These notes follow a nanobody (VHH) against a carrier domain-containing protein; the chain shown may be only one domain of it. Structures and binding outcomes alike are computed from models, and none has been measured.

Target sequence: MSTLSNAANDPIRDYIVQEFLAGEDAEDLTDDFDLIESTVVNSLGLVRLISWISDTYGIPVDDIPLEPAAYRTLADIRDFVGRAAPAVA
Starting binder sequence: QVQLVESGGGLVQAGGSLRLSCAASGRTVDKLIMGWFRQAPGKEREFVAAIKGRRGRTYYADSVKGRFTISRDNAKNTVYLQMNSLKPEDTAVYYCAAGLNPFLAGYSEDLYNYWGQGTQVTVSS

Predicted complex (target, then binder):
């Protein structure tokens, strides 16, 4: 039985692993790894990531930052999503 | 920005051993893919070995497997190439290289962003 522990608790990380790392062993994808400088997320990838975040967390695209610096690390993305996602009423 | 400085090249007899060092600055070597390439006169530069990621996964060209060992010392931010059972065919300029994306296989020199100056290794028969 394959383990699902990381997938169940980290949807942003799971998306990055599946879409940008082709499901590779992602031990080196730490919360502070620079996704932009490494070109793991390039310009086209950023468009895909923004669309996925908007859809997944219900954040209107107009309210999502477009500058690459907002998406530099997993920590940055989680911080933004935590601030911008609608509260569950 | 990464700077790389190779050392340890020299003249050695066939069957001998040599250890190359590559001191890195600007980034820690365990967050990079670090590679060794070599270029003999009149030949294209070719992959020799790589070490990548926090686990230090290693990759070798078939021509050096079992004879060469890549390793690193994260405290010194330095990568090593231990070359044993050297042959005249190993004569080349050896280059240290660093890449920013450790999720790629490191066989192609196109995946490396920073390069050292090279160090000459000469194996006499």

Residues are numbered sequentially along each chain, not by an antibody scheme.

The target surface has two characters. One is acidic: E24, D25, E27, D28 and E37. The other is greasy: L21, L29, F33 and V40. In the starting model, the binder's R27 (CDR1) forms a salt bridge with target E37. In CDR2, R55 pairs with D25 and E27, while R54 rests against E27 and its backbone hydrogen-bonds to D28. CDR3 supplies the greasy side: F103 sits among L21, D28, L29, F33 and V40, P102 meets F33, L100 covers E37 and S38, and N101 touches S38. This design is the first "current lead"; each candidate below modifies whichever design holds that title.

## K52R

Basically, K52R is predicted to push binding downward, so the current lead stays. K52, in CDR2, has no lasting target contact in the lead, and the model does not place R52 with confidence. Both side chains are positively charged, so charge alone does not explain the drop, and the contacts offer no other reason.

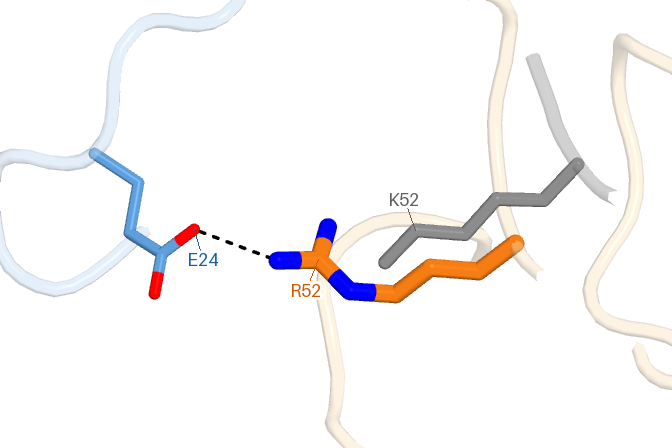
K52R on the binder, old side chain in gray and new one in orange, with target residue E24 in blue. Here and below, any dashes link polar atoms that lie close in one sampled model; the discussion ignores those that don't recur across predictions.

## F103L

Scored the F103L variant; predicted verdict: detrimental. The current lead is unchanged. F103, in CDR3, touches five target residues: L21, D28, L29, F33 and V40. No reliable placement emerges for L103. Leucine is still greasy but smaller and not aromatic, so it probably fills this pocket less well.

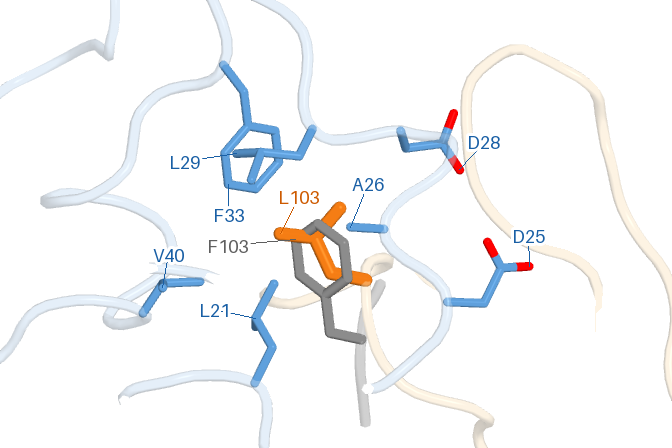
F103L on the binder, with target residues L21, D25, A26, D28, L29, F33 and V40.

## R27H and K31N

R27H with K31N on the binder: predicted binding down vs. the current lead, which stands. Both positions are in CDR1. R27 holds a salt bridge with target E37; K31 has no steady partner. Neither new side chain is modelled confidently. Histidine is mostly uncharged at neutral pH, so a weakened pairing with E37 is a likely cause, but the two substitutions are not separated here.

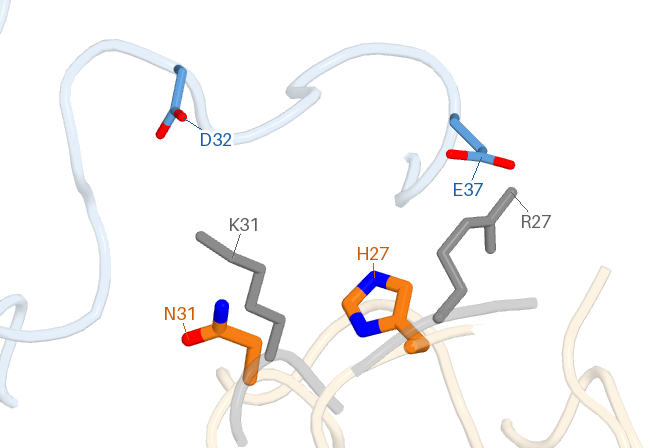
R27H and K31N on the binder, with target residues D32 and E37.

## K31N and P102Y

A note on this pair: with K31N and P102Y in place, the binder plausibly binds the target about the same, by prediction. The lead is kept. Y102 still rests on target F33 and adds a side-chain hydrogen bond to the backbone of D28, while N31 only grazes F33. Elsewhere, K52 gains a salt bridge with D25 and R55 swaps its D25 partner for D28, but R54 loses its backbone hydrogen bond to D28 and F103 trades V40 for D25. Gains and losses may simply offset each other.

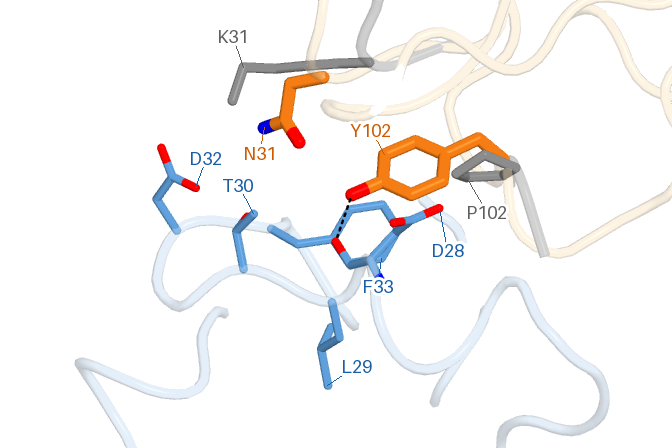
P102Y and K31N on the binder, with target residues D28, L29, T30, D32 and F33.

## K31N, G53L and R55W

Basically, K31N, G53L and R55W together are predicted to push binding nowhere, and the lead remains. R55 gives up its salt bridges with D25 and E27; W55 lies against D28 instead. N31 now rests on F33, and L53 finds no steady contact. The whole pose shifts: K52 pairs with D25 and R57 with D28, while the backbone bond from R54 to D28 and the F103 contact with V40 disappear. Other positive side chains perhaps make up for the charge lost at 55.

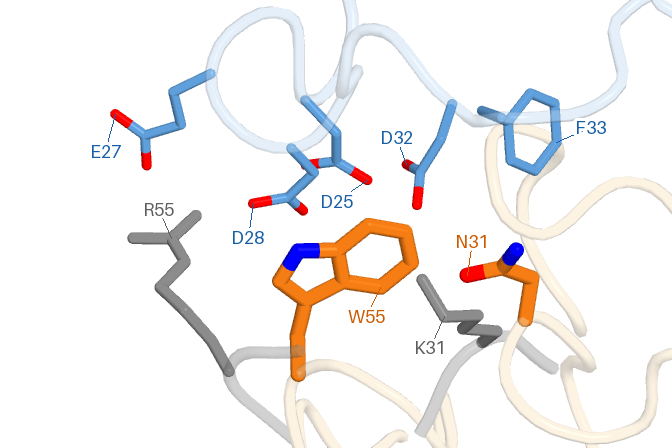
R55W and K31N on the binder, with target residues D25, E27, D28, D32 and F33.

## R55A and N101D

Scored the R55A and N101D variant; predicted verdict: detrimental. The current lead holds. R55 bridges to D25 and E27, and N101 touches S38; the model is unsure where either replacement sits. Alanine offers neither charge nor bulk, and aspartate adds a negative charge facing an acidic target, so either could hurt. This pair cannot say which does.

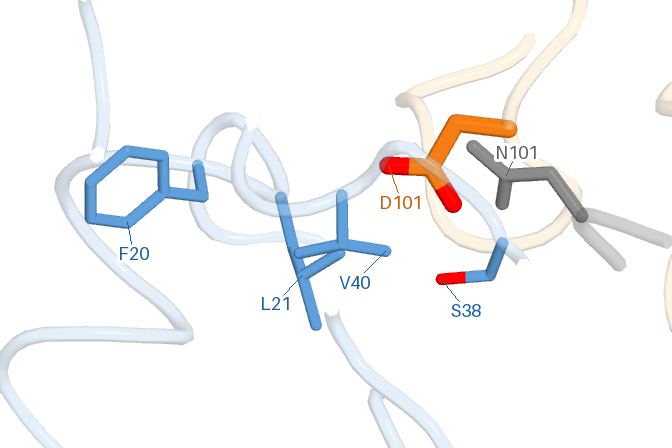
N101D on the binder, with target residues F20, L21, S38 and V40.

## R55K

R55K on the binder: predicted binding flat vs. the current lead, which is retained. K55 keeps the salt bridge with target E27 and still lies against it, but the bridge to D25 is gone. Lysine carries the same positive charge, which probably explains why so little changes.

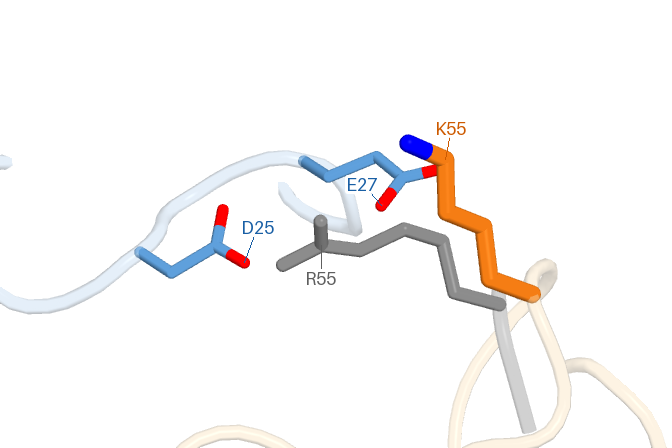
R55K on the binder, with target residues D25 and E27.

## R54K, R55K and R57K

A note on this trio: with R54K, R55K and R57K in place, the binder plausibly binds the target better, by prediction. It becomes the current lead. K54 keeps the backbone hydrogen bond to D28 but no longer rests on E27. K55 retains both salt bridges, to D25 and E27, and K57 loses only a faint touch on D25. All three positive charges survive, yet no contact is gained, so the improvement is unexplained. R55K alone was flat, which hints that the others matter, singly or together.

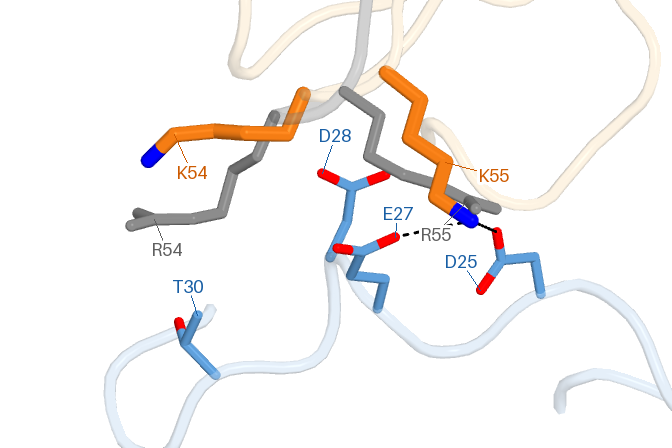
R54K and R55K on the binder, with target residues D25, E27, D28 and T30.

## A105P

Basically, A105P is predicted to push binding nowhere, and the lead does not change. Position 105, in CDR3, has no steady target contact with either residue. N101 picks up a contact with V40, apparently too small a gain to matter.

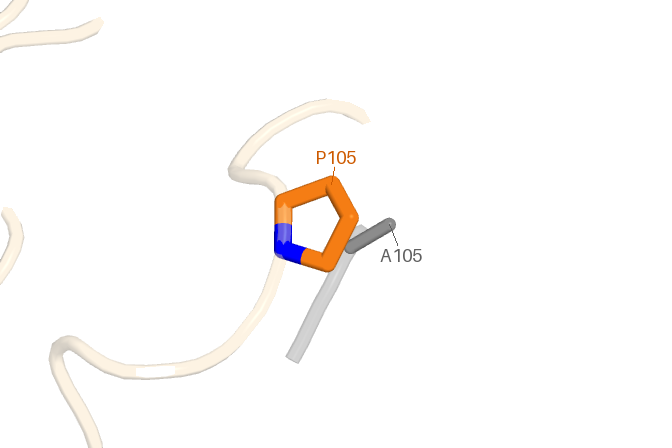
A105P on the binder, with no target residue close enough to be drawn.

## L100N and F103Y

Scored the L100N and F103Y variant; predicted verdict: strongly detrimental. The lead stays in place. L100 covers E37 and S38, and F103 fills the greasy pocket; the model commits to no position for either new side chain. Both substitutions bring polarity to greasy contacts, a plausible reason for the large drop, though their shares are unknown.

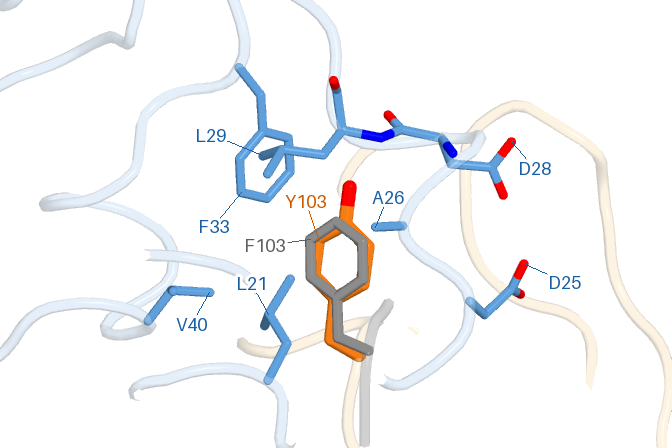
F103Y on the binder, with target residues L21, D25, A26, D28, L29, F33 and V40.

## R27H, K54N and F103V

R27H, K54N and F103V on the binder: predicted binding far down vs. the current lead, which stands. At stake are the R27 bridge to E37, the K54 backbone bond to D28 and the F103 pocket contacts. None of the replacements is placed reliably. Two positive charges are weakened or removed and an aromatic ring becomes a small side chain, so losses probably add up, but no single one can be blamed.

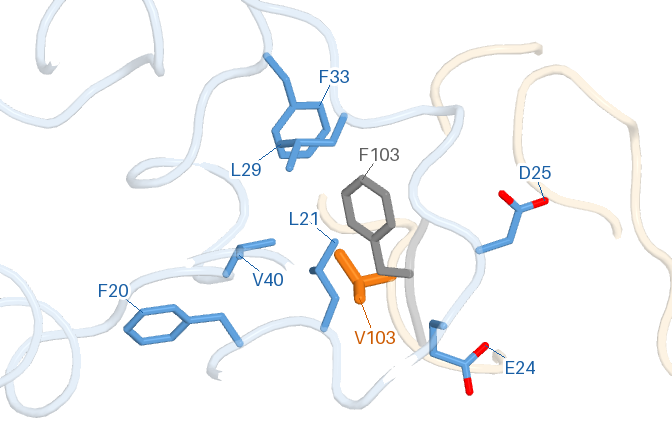
F103V on the binder, laid onto the earlier design's pose, with target residues F20, L21, E24, D25, L29, F33 and V40.

## I33L and P102V

A note on this pair: with I33L and P102V in place, the binder plausibly binds the target far better, by prediction. It takes over as the current lead. Position 33, in CDR1, has no steady target contact before or after. At 102, proline rests on F33, whereas valine rests on D28. That exchange hardly accounts for so large a gain, and the two substitutions are not tested apart.

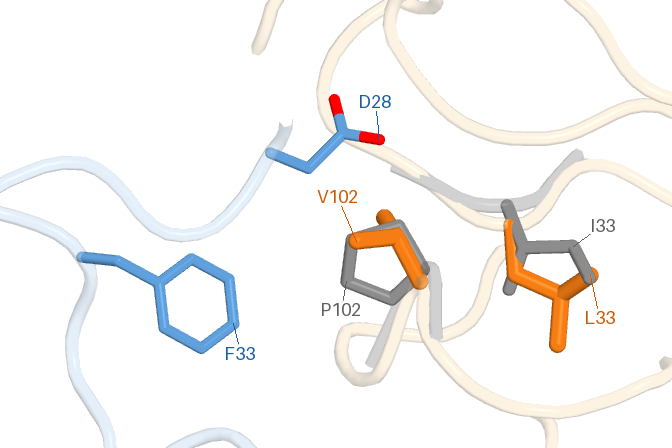
P102V and I33L on the binder, with target residues D28 and F33.

## D30S

Basically, D30S is predicted to push binding nowhere, so the lead is kept. In CDR1, D30 and S30 alike make only a slight touch on target D28. K54 gains a salt bridge with E27, without a visible benefit. Removing a negative charge near an acidic target might be expected to help, but the contact is probably too faint.

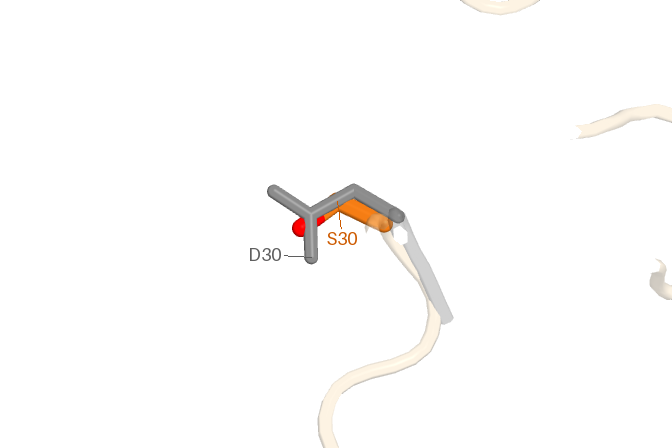
D30S on the binder, with no target residue close enough to be drawn.

## R27H and K57Y

Scored the R27H and K57Y variant; predicted verdict: detrimental. The current lead remains. H27 has no steady contact where R27 bridged to E37, and Y57 only brushes D25. The lost salt bridge is the likelier cause, though K57Y also removes a positive charge.

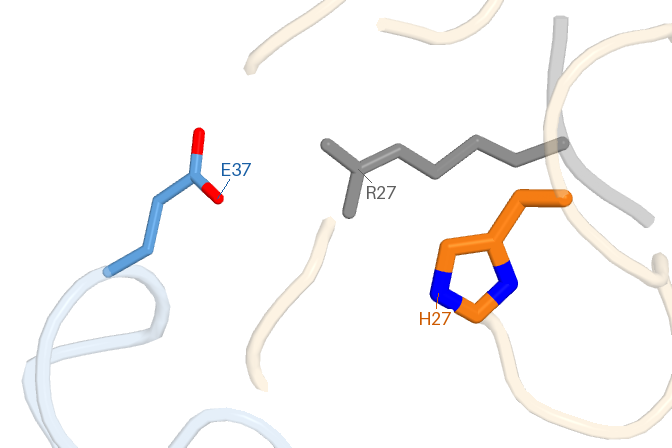
R27H on the binder, with target residue E37.

## V102R

V102R on the binder: predicted binding far down vs. the current lead, which holds. V102 rests on target D28, and R102 has no dependable modelled position. An arginine near an aspartate sounds attractive, yet the prediction disagrees; perhaps this spot suits a compact, uncharged side chain better than a long, charged one.

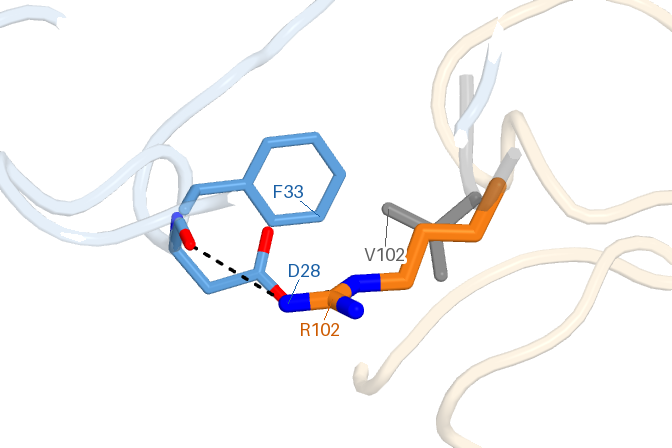
V102R on the binder, with target residues D28 and F33.

## L111Q

A note on this one: with L111Q in place, the binder plausibly binds the target better, by prediction. It becomes the current lead. Position 111, late in CDR3, has no steady target contact with either leucine or glutamine, so the contacts do not explain the gain.

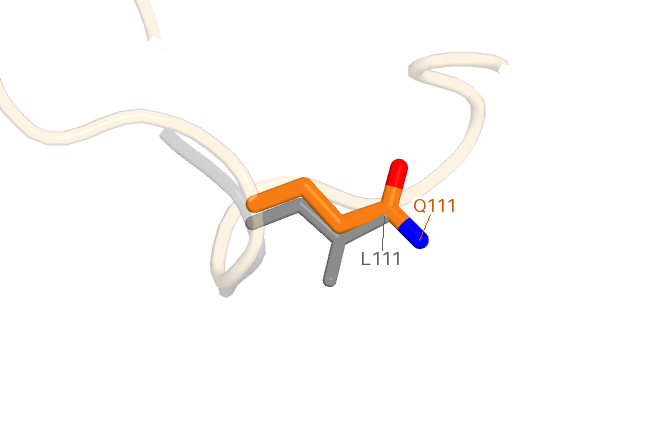
L111Q on the binder, with no target residue close enough to be drawn.

## Y59G

Basically, Y59G is predicted to push binding downward, and the lead is unchanged. Y59, in CDR2, makes only a marginal contact with target E24, and G59 makes none. Glycine removes the whole side chain and is more flexible, which may unsettle the loop.

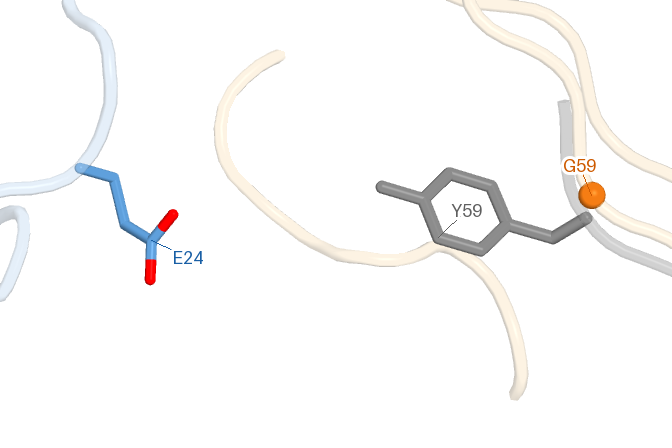
Y59G on the binder, with target residue E24.

## What this target wants from a binder

The overall best is the L111Q candidate, which also carries I33L, R54K, R55K, R57K and P102V. It is predicted to bind far better than the starting design.

Final binder sequence: QVQLVESGGGLVQAGGSLRLSCAASGRTVDKLLMGWFRQAPGKEREFVAAIKGKKGKTYYADSVKGRFTISRDNAKNTVYLQMNSLKPEDTAVYYCAAGLNVFLAGYSEDQYNYWGQGTQVTVSS

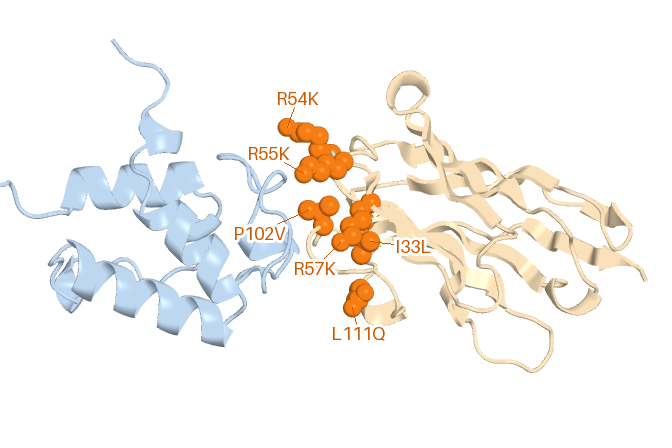
The whole final complex, target in pale blue and binder in pale orange, with side chains that differ from the start as orange spheres.

The predictions favor positive charge facing the acidic patch. In the final model, R27 pairs with E37, K52 with E24, and K55 with D25 and E27, while K54 rests on E27 and its backbone bonds to D28. Every candidate with R27H fares worse, though always in company. Lysine suits 54, 55 and 57 as a set. At 52 it beats arginine, for reasons unclear. Position 55 is more tolerant: tryptophan is flat in combination, but alanine appears in a losing pair.

The predictions also favor a greasy CDR3. Phenylalanine at 103 is the anchor: leucine alone is worse, and tyrosine and valine appear only in combinations that fall far. Leucine at 100 looks worth keeping, though its only replacement came alongside F103Y. At 102, valine belongs to the largest gain, tyrosine is flat in combination, and arginine is to be avoided. N101 rests on S38, and aspartate there is doubtful.

Finally, contacts are not everything. Y59 is best kept despite its faint touch, and L111Q helps with no contact at all.